# Mutational analysis of a minibinder against a histone acetyltransferase

The target is a histone acetyltransferase with the sequence: MKSFLMDLYQIRPSQLYLDQEKIERLKGAFDPLNVRFNAPLPIKKNGGEAFLTDGHTRAFLYSEAKISVIPVYWDTDDLDMDLYQTCLEWCRKEQVIFIDDLKDRILPHEQFEKQWIERCARAVKGED

The starting minibinder is: NARGMTPKEAEDRAVAKARRIREYLRAQGVLSEAEVEEVVDQAIRRLAENFNVPYERVKALVNQ

The predicted pose of the binder on its target:
Amino acid sequence: MKSFLMDLYQIRPSQLYLDQEKIERLKGAFDPLNVRFNAPLPIKKNGGEAFLTDGHTRAFLYSEAKISVIPVYWDTDDLDMDLYQTCLEWCRKEQVIFIDDLKDRILPHEQFEKQWIERCARAVKGED
Amino acid sequence: NARGMTPKEAEDRAVAKARRIREYLRAQGVLSEAEVEEVVDQAIRRLAENFNVPYERVKALVNQ
């Protein structure tokens, strides 16, 4: 797997919310200034645009630290692309266009579980 | 529109965001000016699509 550098503003988020609990935990374990040595973030391509498949909290911490050129890699996992298409459309409709648009979408853990995790679970079942 | 914004409000938000992105990228000092403008142009296209405003209008205002 080969990593490369990409500008954060070229990458779409695929998540409407961030978990406050995960932010607090990662602030103690992840240094966004250590770009060169940090593990790369997973991206996939959708309609000519790159989007994050995971690592939204780390991407957000990069943005908060004013770091825009970050390490990424092409995620080759066999993911539920119907779910990601749905998530990307939700982001589009709610004007979550770039990672820094999540700054006002940080939820306490229990609320994140209800508003994001359970929402995604319903979408997988076709119930949303 | 479906977002509850007037066309003028949507345009203003798209322009403001694109200008903030340019300022942010320039402050990084990592990208060349040409690279900054390429990323900003991509951002303008994405903003225009998401806010349902004409790309050429947003681009013109951002480049004033």

All structures here are computed models, and all binding outcomes are predictions drawn from them rather than measurements.

1. The predicted effect of R46P on affinity is strongly detrimental. In helix 2, binder Arg46 hydrogen-bonds to the backbone of target Tyr9 and Gln10, forms a salt bridge with target Glu49, and lies against target Arg12, Ile97 and Phe98. The mutant cannot be placed reliably. Proline lacks both arginine's reach and a backbone amide hydrogen, so it probably removes contacts and distorts the helix.

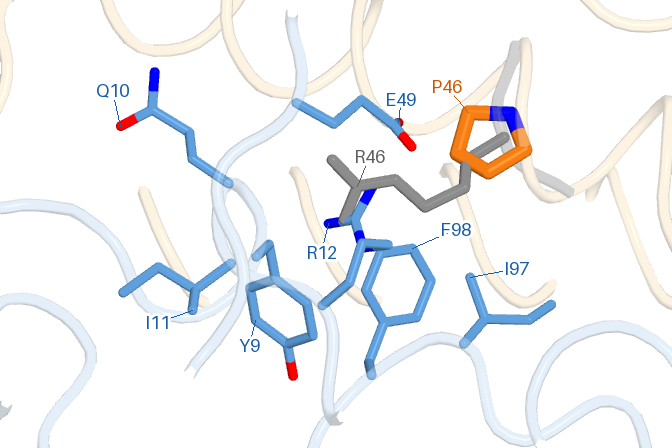
R46P near target Gln10, Arg12 and Glu49, with the old side chain gray, the new one orange and target residues blue. Dashes in these pictures mark polar contacts in a single prediction; only those that persist from model to model count as bonds in the text.

2. The R13Y+Y24H+Q42T+N52E mutant is predicted to bind better and becomes the running best. In helix 1, binder His24 gives up tyrosine's contacts with target Ile67 and Ser68 but hydrogen-bonds to target Tyr9 and Lys66. Binder Tyr13 and Thr42 only graze the target, and Glu52 makes no lasting contact. His24 is thus a plausible contributor, although its effect is not isolated.

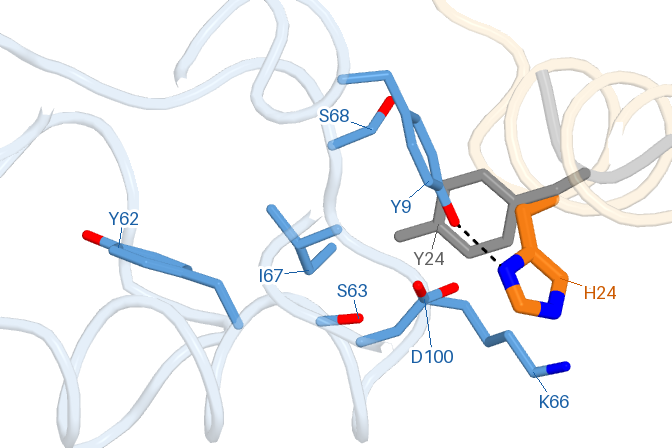
Y24H beside target Tyr9, Lys66, Ile67 and Ser68.

3. Assessed for target binding, K17L is predicted to be far weaker than the running best. Binder Lys17, in helix 1, rests on target Phe98 and forms salt bridges with target Asp100 and Asp101. Leucine yields no dependable complex, suggesting that hydrocarbon alone cannot replace a positive charge beside this acidic pair.

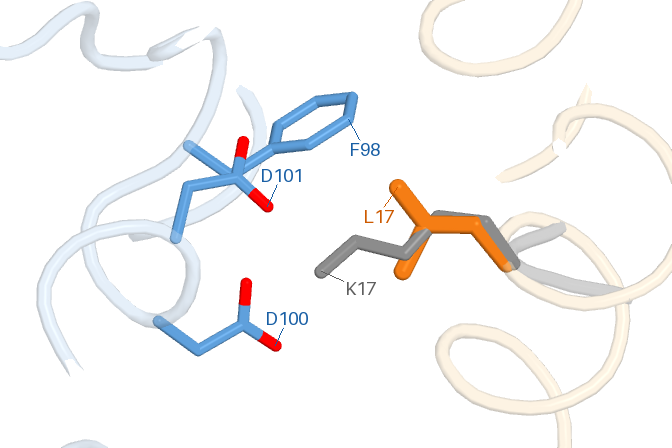
K17L overlaid on the earlier pose, with target Phe98, Asp100 and Asp101.

4. For this binder, A2N+R46I is predicted to be roughly neutral and is not retained. Binder Ile46 lacks arginine's hydrogen bonds and salt bridge but packs against target Gln10, Arg12, Glu49 and Phe98, while the binder's loop residue Asn2 makes no stable contact. Nonpolar packing and relief of repulsion from target Arg12 may offset the lost polar interactions.

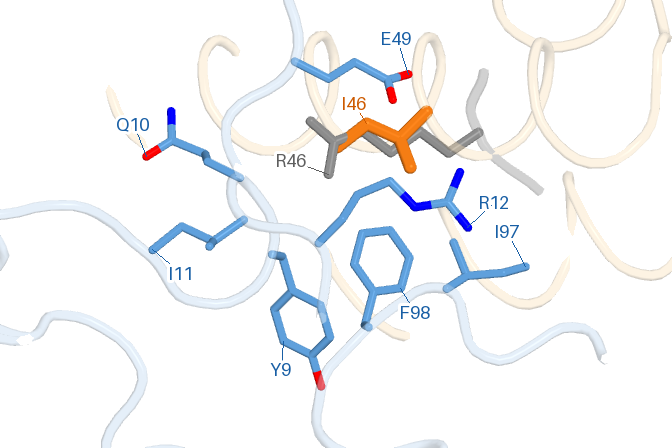
R46I among target Gln10, Arg12, Glu49 and Phe98.

5. With F51H, predicted binding suffers, so phenylalanine stays. Binder Phe51, in helix 2, covers target Gln95 and Ile97, whereas histidine reaches only Gln95. Binder Asn50 also loses its hydrogen bond to that glutamine. The smaller, more polar ring is probably a poorer partner for the hydrophobic isoleucine.

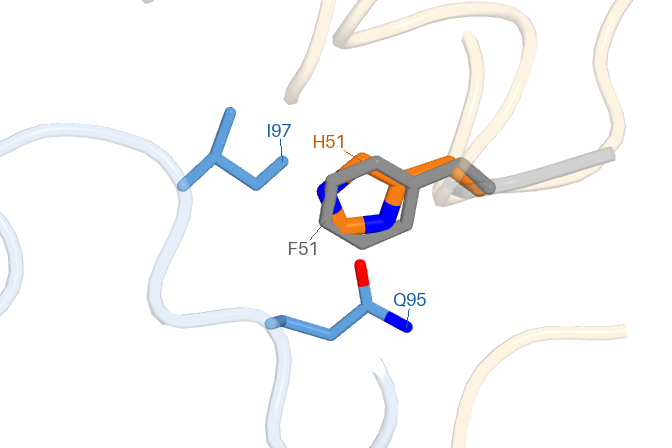
F51H next to target Gln95 and Ile97.

6. The computed effect of Q28E on affinity is strongly beneficial, and the mutation is carried forward. Like glutamine, binder Glu28 in helix 1 hydrogen-bonds to target Ser68 and to the backbone of Ser68 and Val69. A charged carboxylate may accept these bonds more strongly, outweighing its proximity to target Asp7. The contacts change little, however, and do not fully explain the size of the gain.

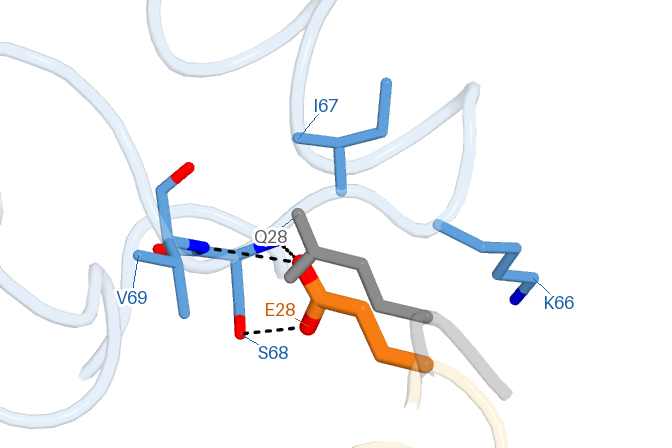
Q28E against the target loop from Lys66 to Val69.

7. The N1Y+H24Y mutant is expected to bind worse and is set aside. Binder Tyr24 regains its contacts with target Ile67 and Ser68 but loses histidine's hydrogen bonds to target Tyr9 and the Lys66 backbone. At the binder's N terminus, Tyr1 settles against target Gln95. The result agrees with mutant 2 in favoring histidine, although neither comparison changes position 24 alone.

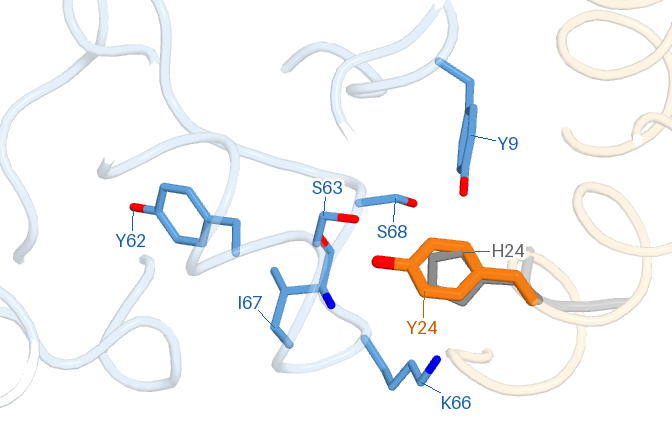
H24Y with target Tyr9, Lys66, Ile67 and Ser68.

8. In the model, F51L binds the target far less strongly than the running best. The binder adopts a different pose, in which its Leu51 meets target Phe98 instead of Gln95 and Ile97. Together with F51H, this suggests that the site needs a large nonpolar ring, since neither an aliphatic side chain nor a small polar ring substitutes.

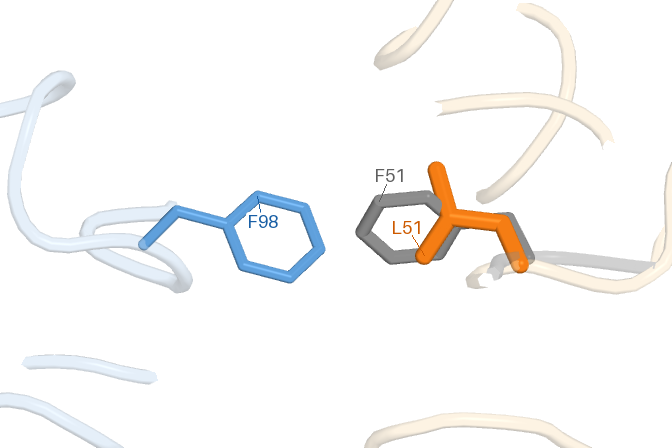
F51L near target Phe98, with the old binder superimposed on the new pose.

9. For this binder, I21L+E28A greatly hinders predicted binding, and no reliable pose emerges. Alanine cannot make the side-chain hydrogen bonds of binder Glu28. Leucine changes the branching of binder Ile21, which sits in helix 1 against target Tyr9 and Phe98. Either mutation, or both, could be responsible.

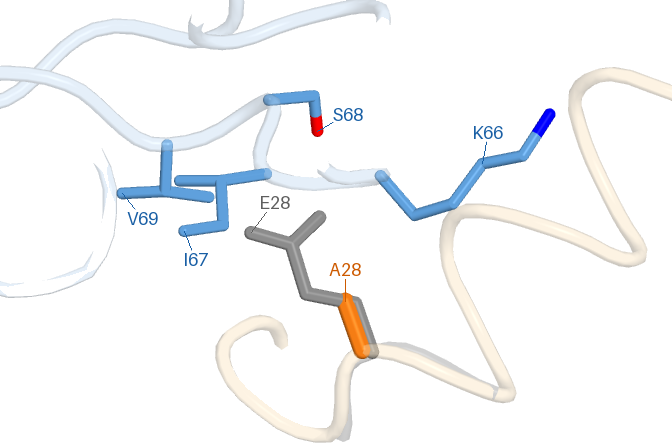
E28A overlaid on the earlier pose, with target Lys66 to Val69.

10. In the case of R46Y+E49R, predicted binding improves, giving a new running best. Binder Tyr46 keeps a hydrogen bond to the target Gln10 backbone and packs against target Gln10, Arg12, Glu49 and Phe98 without placing a positive charge beside Arg12. One helical turn away, binder position 49 switches its salt bridge from target Arg12 to target Glu49. Binder Asn50 also gains a hydrogen bond to target Arg12. The two mutations appear to divide the old arginine's work into packing and charge pairing, but their separate contributions are unknown.

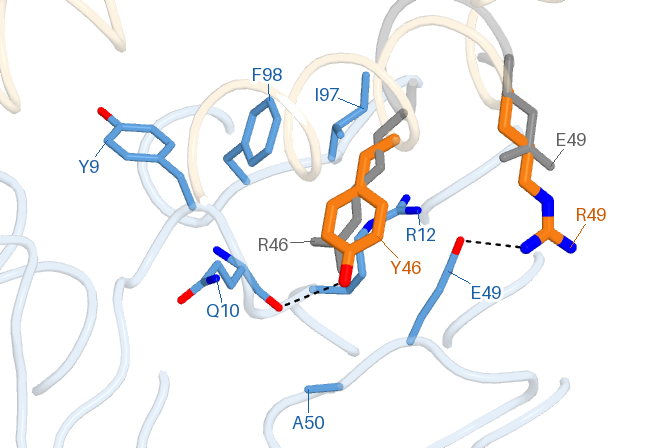
R46Y+E49R facing target Gln10, Arg12, Glu49 and Phe98.

11. The expected effect of V39H+L47I on affinity is strongly detrimental. In helix 2, binder His39 adds hydrogen bonds to target Asp7 and Gln10, and binder Ile47 still touches target Phe98. Binder Thr42 loses its packing against target Gln10, but the contacts do not readily explain so large a decline. Burying a polar ring, or adding a β-branched residue to the helix, may cost more than the new bonds return.

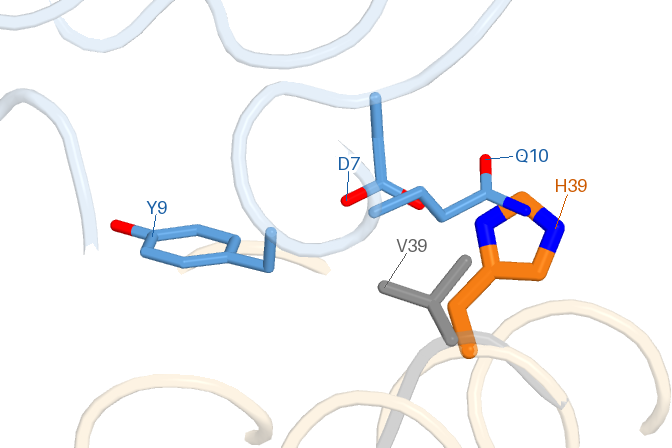
V39H beside target Asp7, Tyr9 and Gln10.

12. The K17R+N50A mutant is predicted to bind about as well as the running best, which is kept. Binder Arg17 stays on target Phe98 and pairs with both Asp100 and Asp101, where the running best's lysine reaches only Asp100. Binder Ala50, in helix 2, still touches target Ile97 but loses hydrogen bonds to target Arg12, Gln95 and the Arg92 backbone. A gain may cancel a loss, or both changes may matter little.

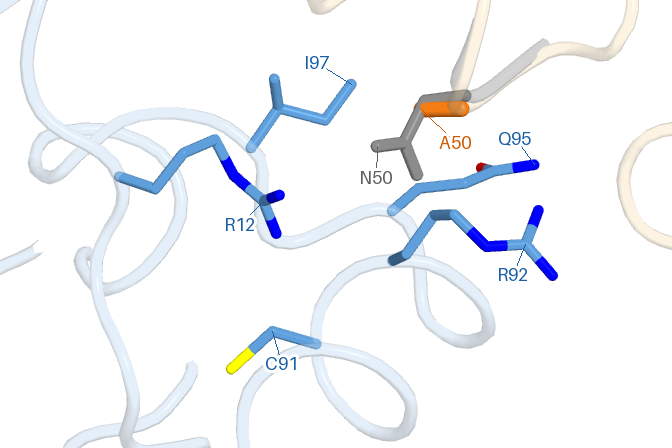
N50A among target Arg12, Arg92, Gln95 and Ile97.

13. Target binding by R3N+K17H+H24W+T42L is computed to be far weaker than that of the running best, with no credible complex. The mutations remove the charges that pair binder Arg3 with target Glu94 and binder Lys17 with target Asp100. They also put bulkier groups beside target Lys66 and Gln10. Lost attraction and crowding are both plausible and cannot be separated.

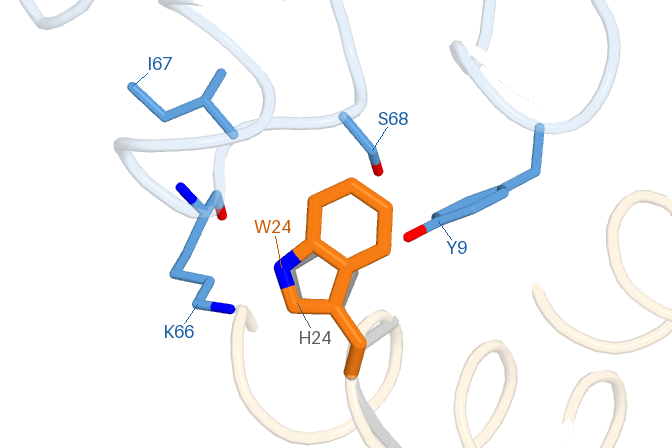
H24W overlaid on the earlier pose, with target Tyr9 and Lys66 to Ser68.

14. For this binder, K17W hinders predicted binding. Binder Trp17 lies against target Phe98 and Asp100 but cannot form a salt bridge. Its broad ring may preserve more packing than leucine does, yet both substitutions point to a need for positive charge here.

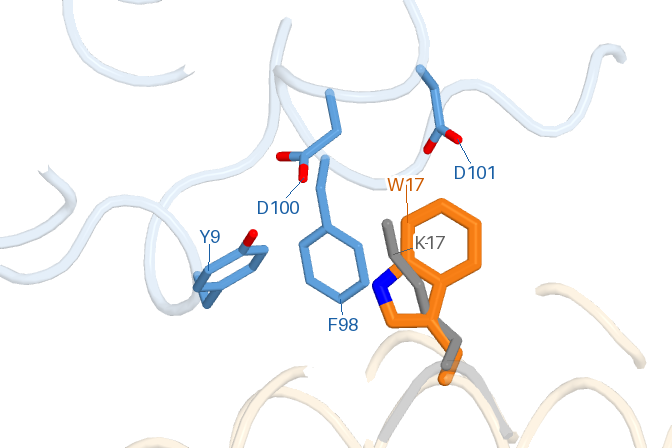
K17W next to target Phe98, Asp100 and Asp101.

15. With V39I, modeled binding suffers. Binder Ile39 contacts target Asp7 and Gln10 just as valine does. Elsewhere, binder Val30 loses contact with target Val69, while binder Lys17 regains a salt bridge to target Asp101. The extra carbon may nudge the binder out of a close fit, although the contacts give no clear cause.

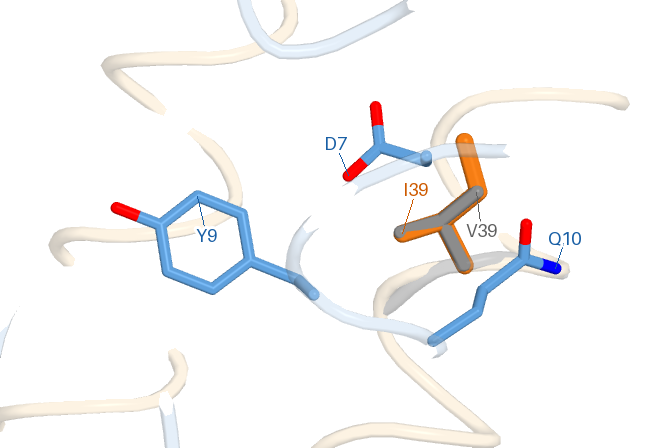
V39I against target Asp7, Tyr9 and Gln10.

16. The predicted effect of I21L+N50E on affinity is strongly detrimental, and the pose becomes uncertain. Glutamate is longer than binder Asn50 and cannot donate a side-chain hydrogen bond to the target Arg92 backbone. I21L also occurs in mutant 9, which casts suspicion on it, but it is never tested alone.

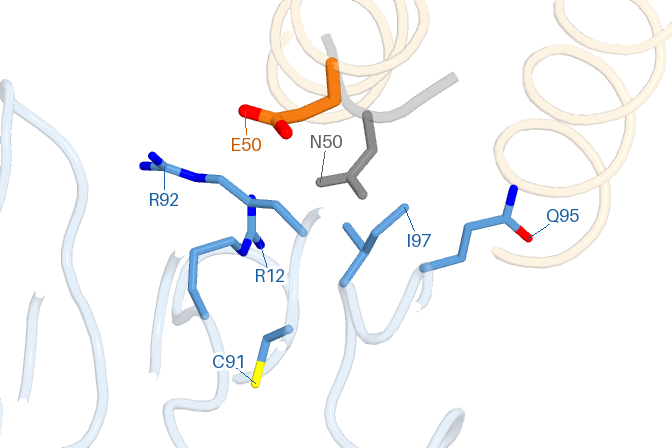
N50E overlaid on the earlier pose, with target Arg12, Arg92, Gln95 and Ile97.

17. The T6Y+T42R+N50H+F51Y mutant is predicted to bind far worse and has no well-defined placement. Binder Thr6, in a loop, has no persistent target contact, and binder Thr42 rests on target Gln10. The changes at binder Asn50 and Phe51 enlarge two neighbors that both lie against target Ile97. Crowding there is possible, but no single mutation can be blamed.

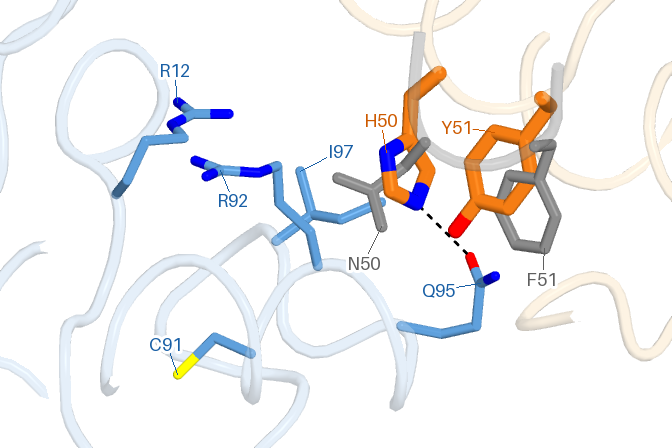
N50H+F51Y overlaid on the earlier pose, with target Arg12, Arg92, Gln95 and Ile97.

The best design overall is mutant 10, which carries R13Y+Y24H+Q28E+Q42T+R46Y+E49R+N52E and is predicted to bind far better than the start. Its sequence is: NARGMTPKEAEDYAVAKARRIREHLRAEGVLSEAEVEEVVDTAIRYLARNFEVPYERVKALVNQ

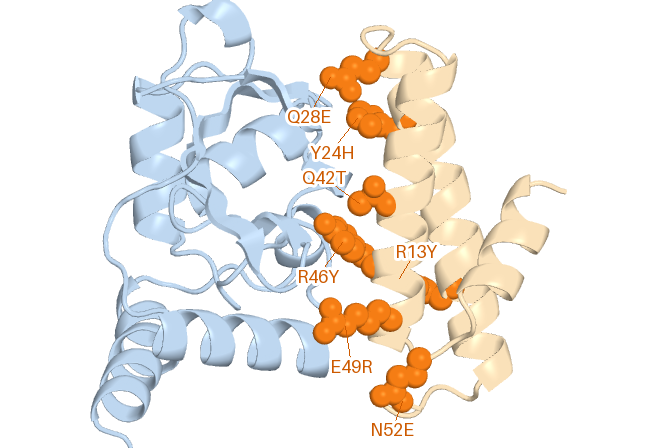
The final complex, with the target pale blue, the binder pale orange and side chains that differ from the start as orange spheres.

Against this target, the predictions favor a closely fitted nonpolar core. Binder Ile21, Ala43 and Leu47 gather around target Phe98, binder Phe51 lays a nonpolar ring on target Gln95 and Ile97, and a compact valine suits binder position 39.

Around that core, they favor a long, positive side chain at binder position 17, facing target Asp100 and Asp101. Glutamate at binder position 28, bonding to target Ser68 and Val69, gives the clearest single gain. Binder His24 and the Tyr46 and Arg49 pair are also favored, though only on evidence from combined mutations.

The predictions disfavor proline at binder position 46, uncharged residues at 17, added bulk at 39, histidine or leucine at 51, and possibly leucine at 21. Neither a conservative substitution nor an added hydrogen bond guarantees that predicted affinity is preserved.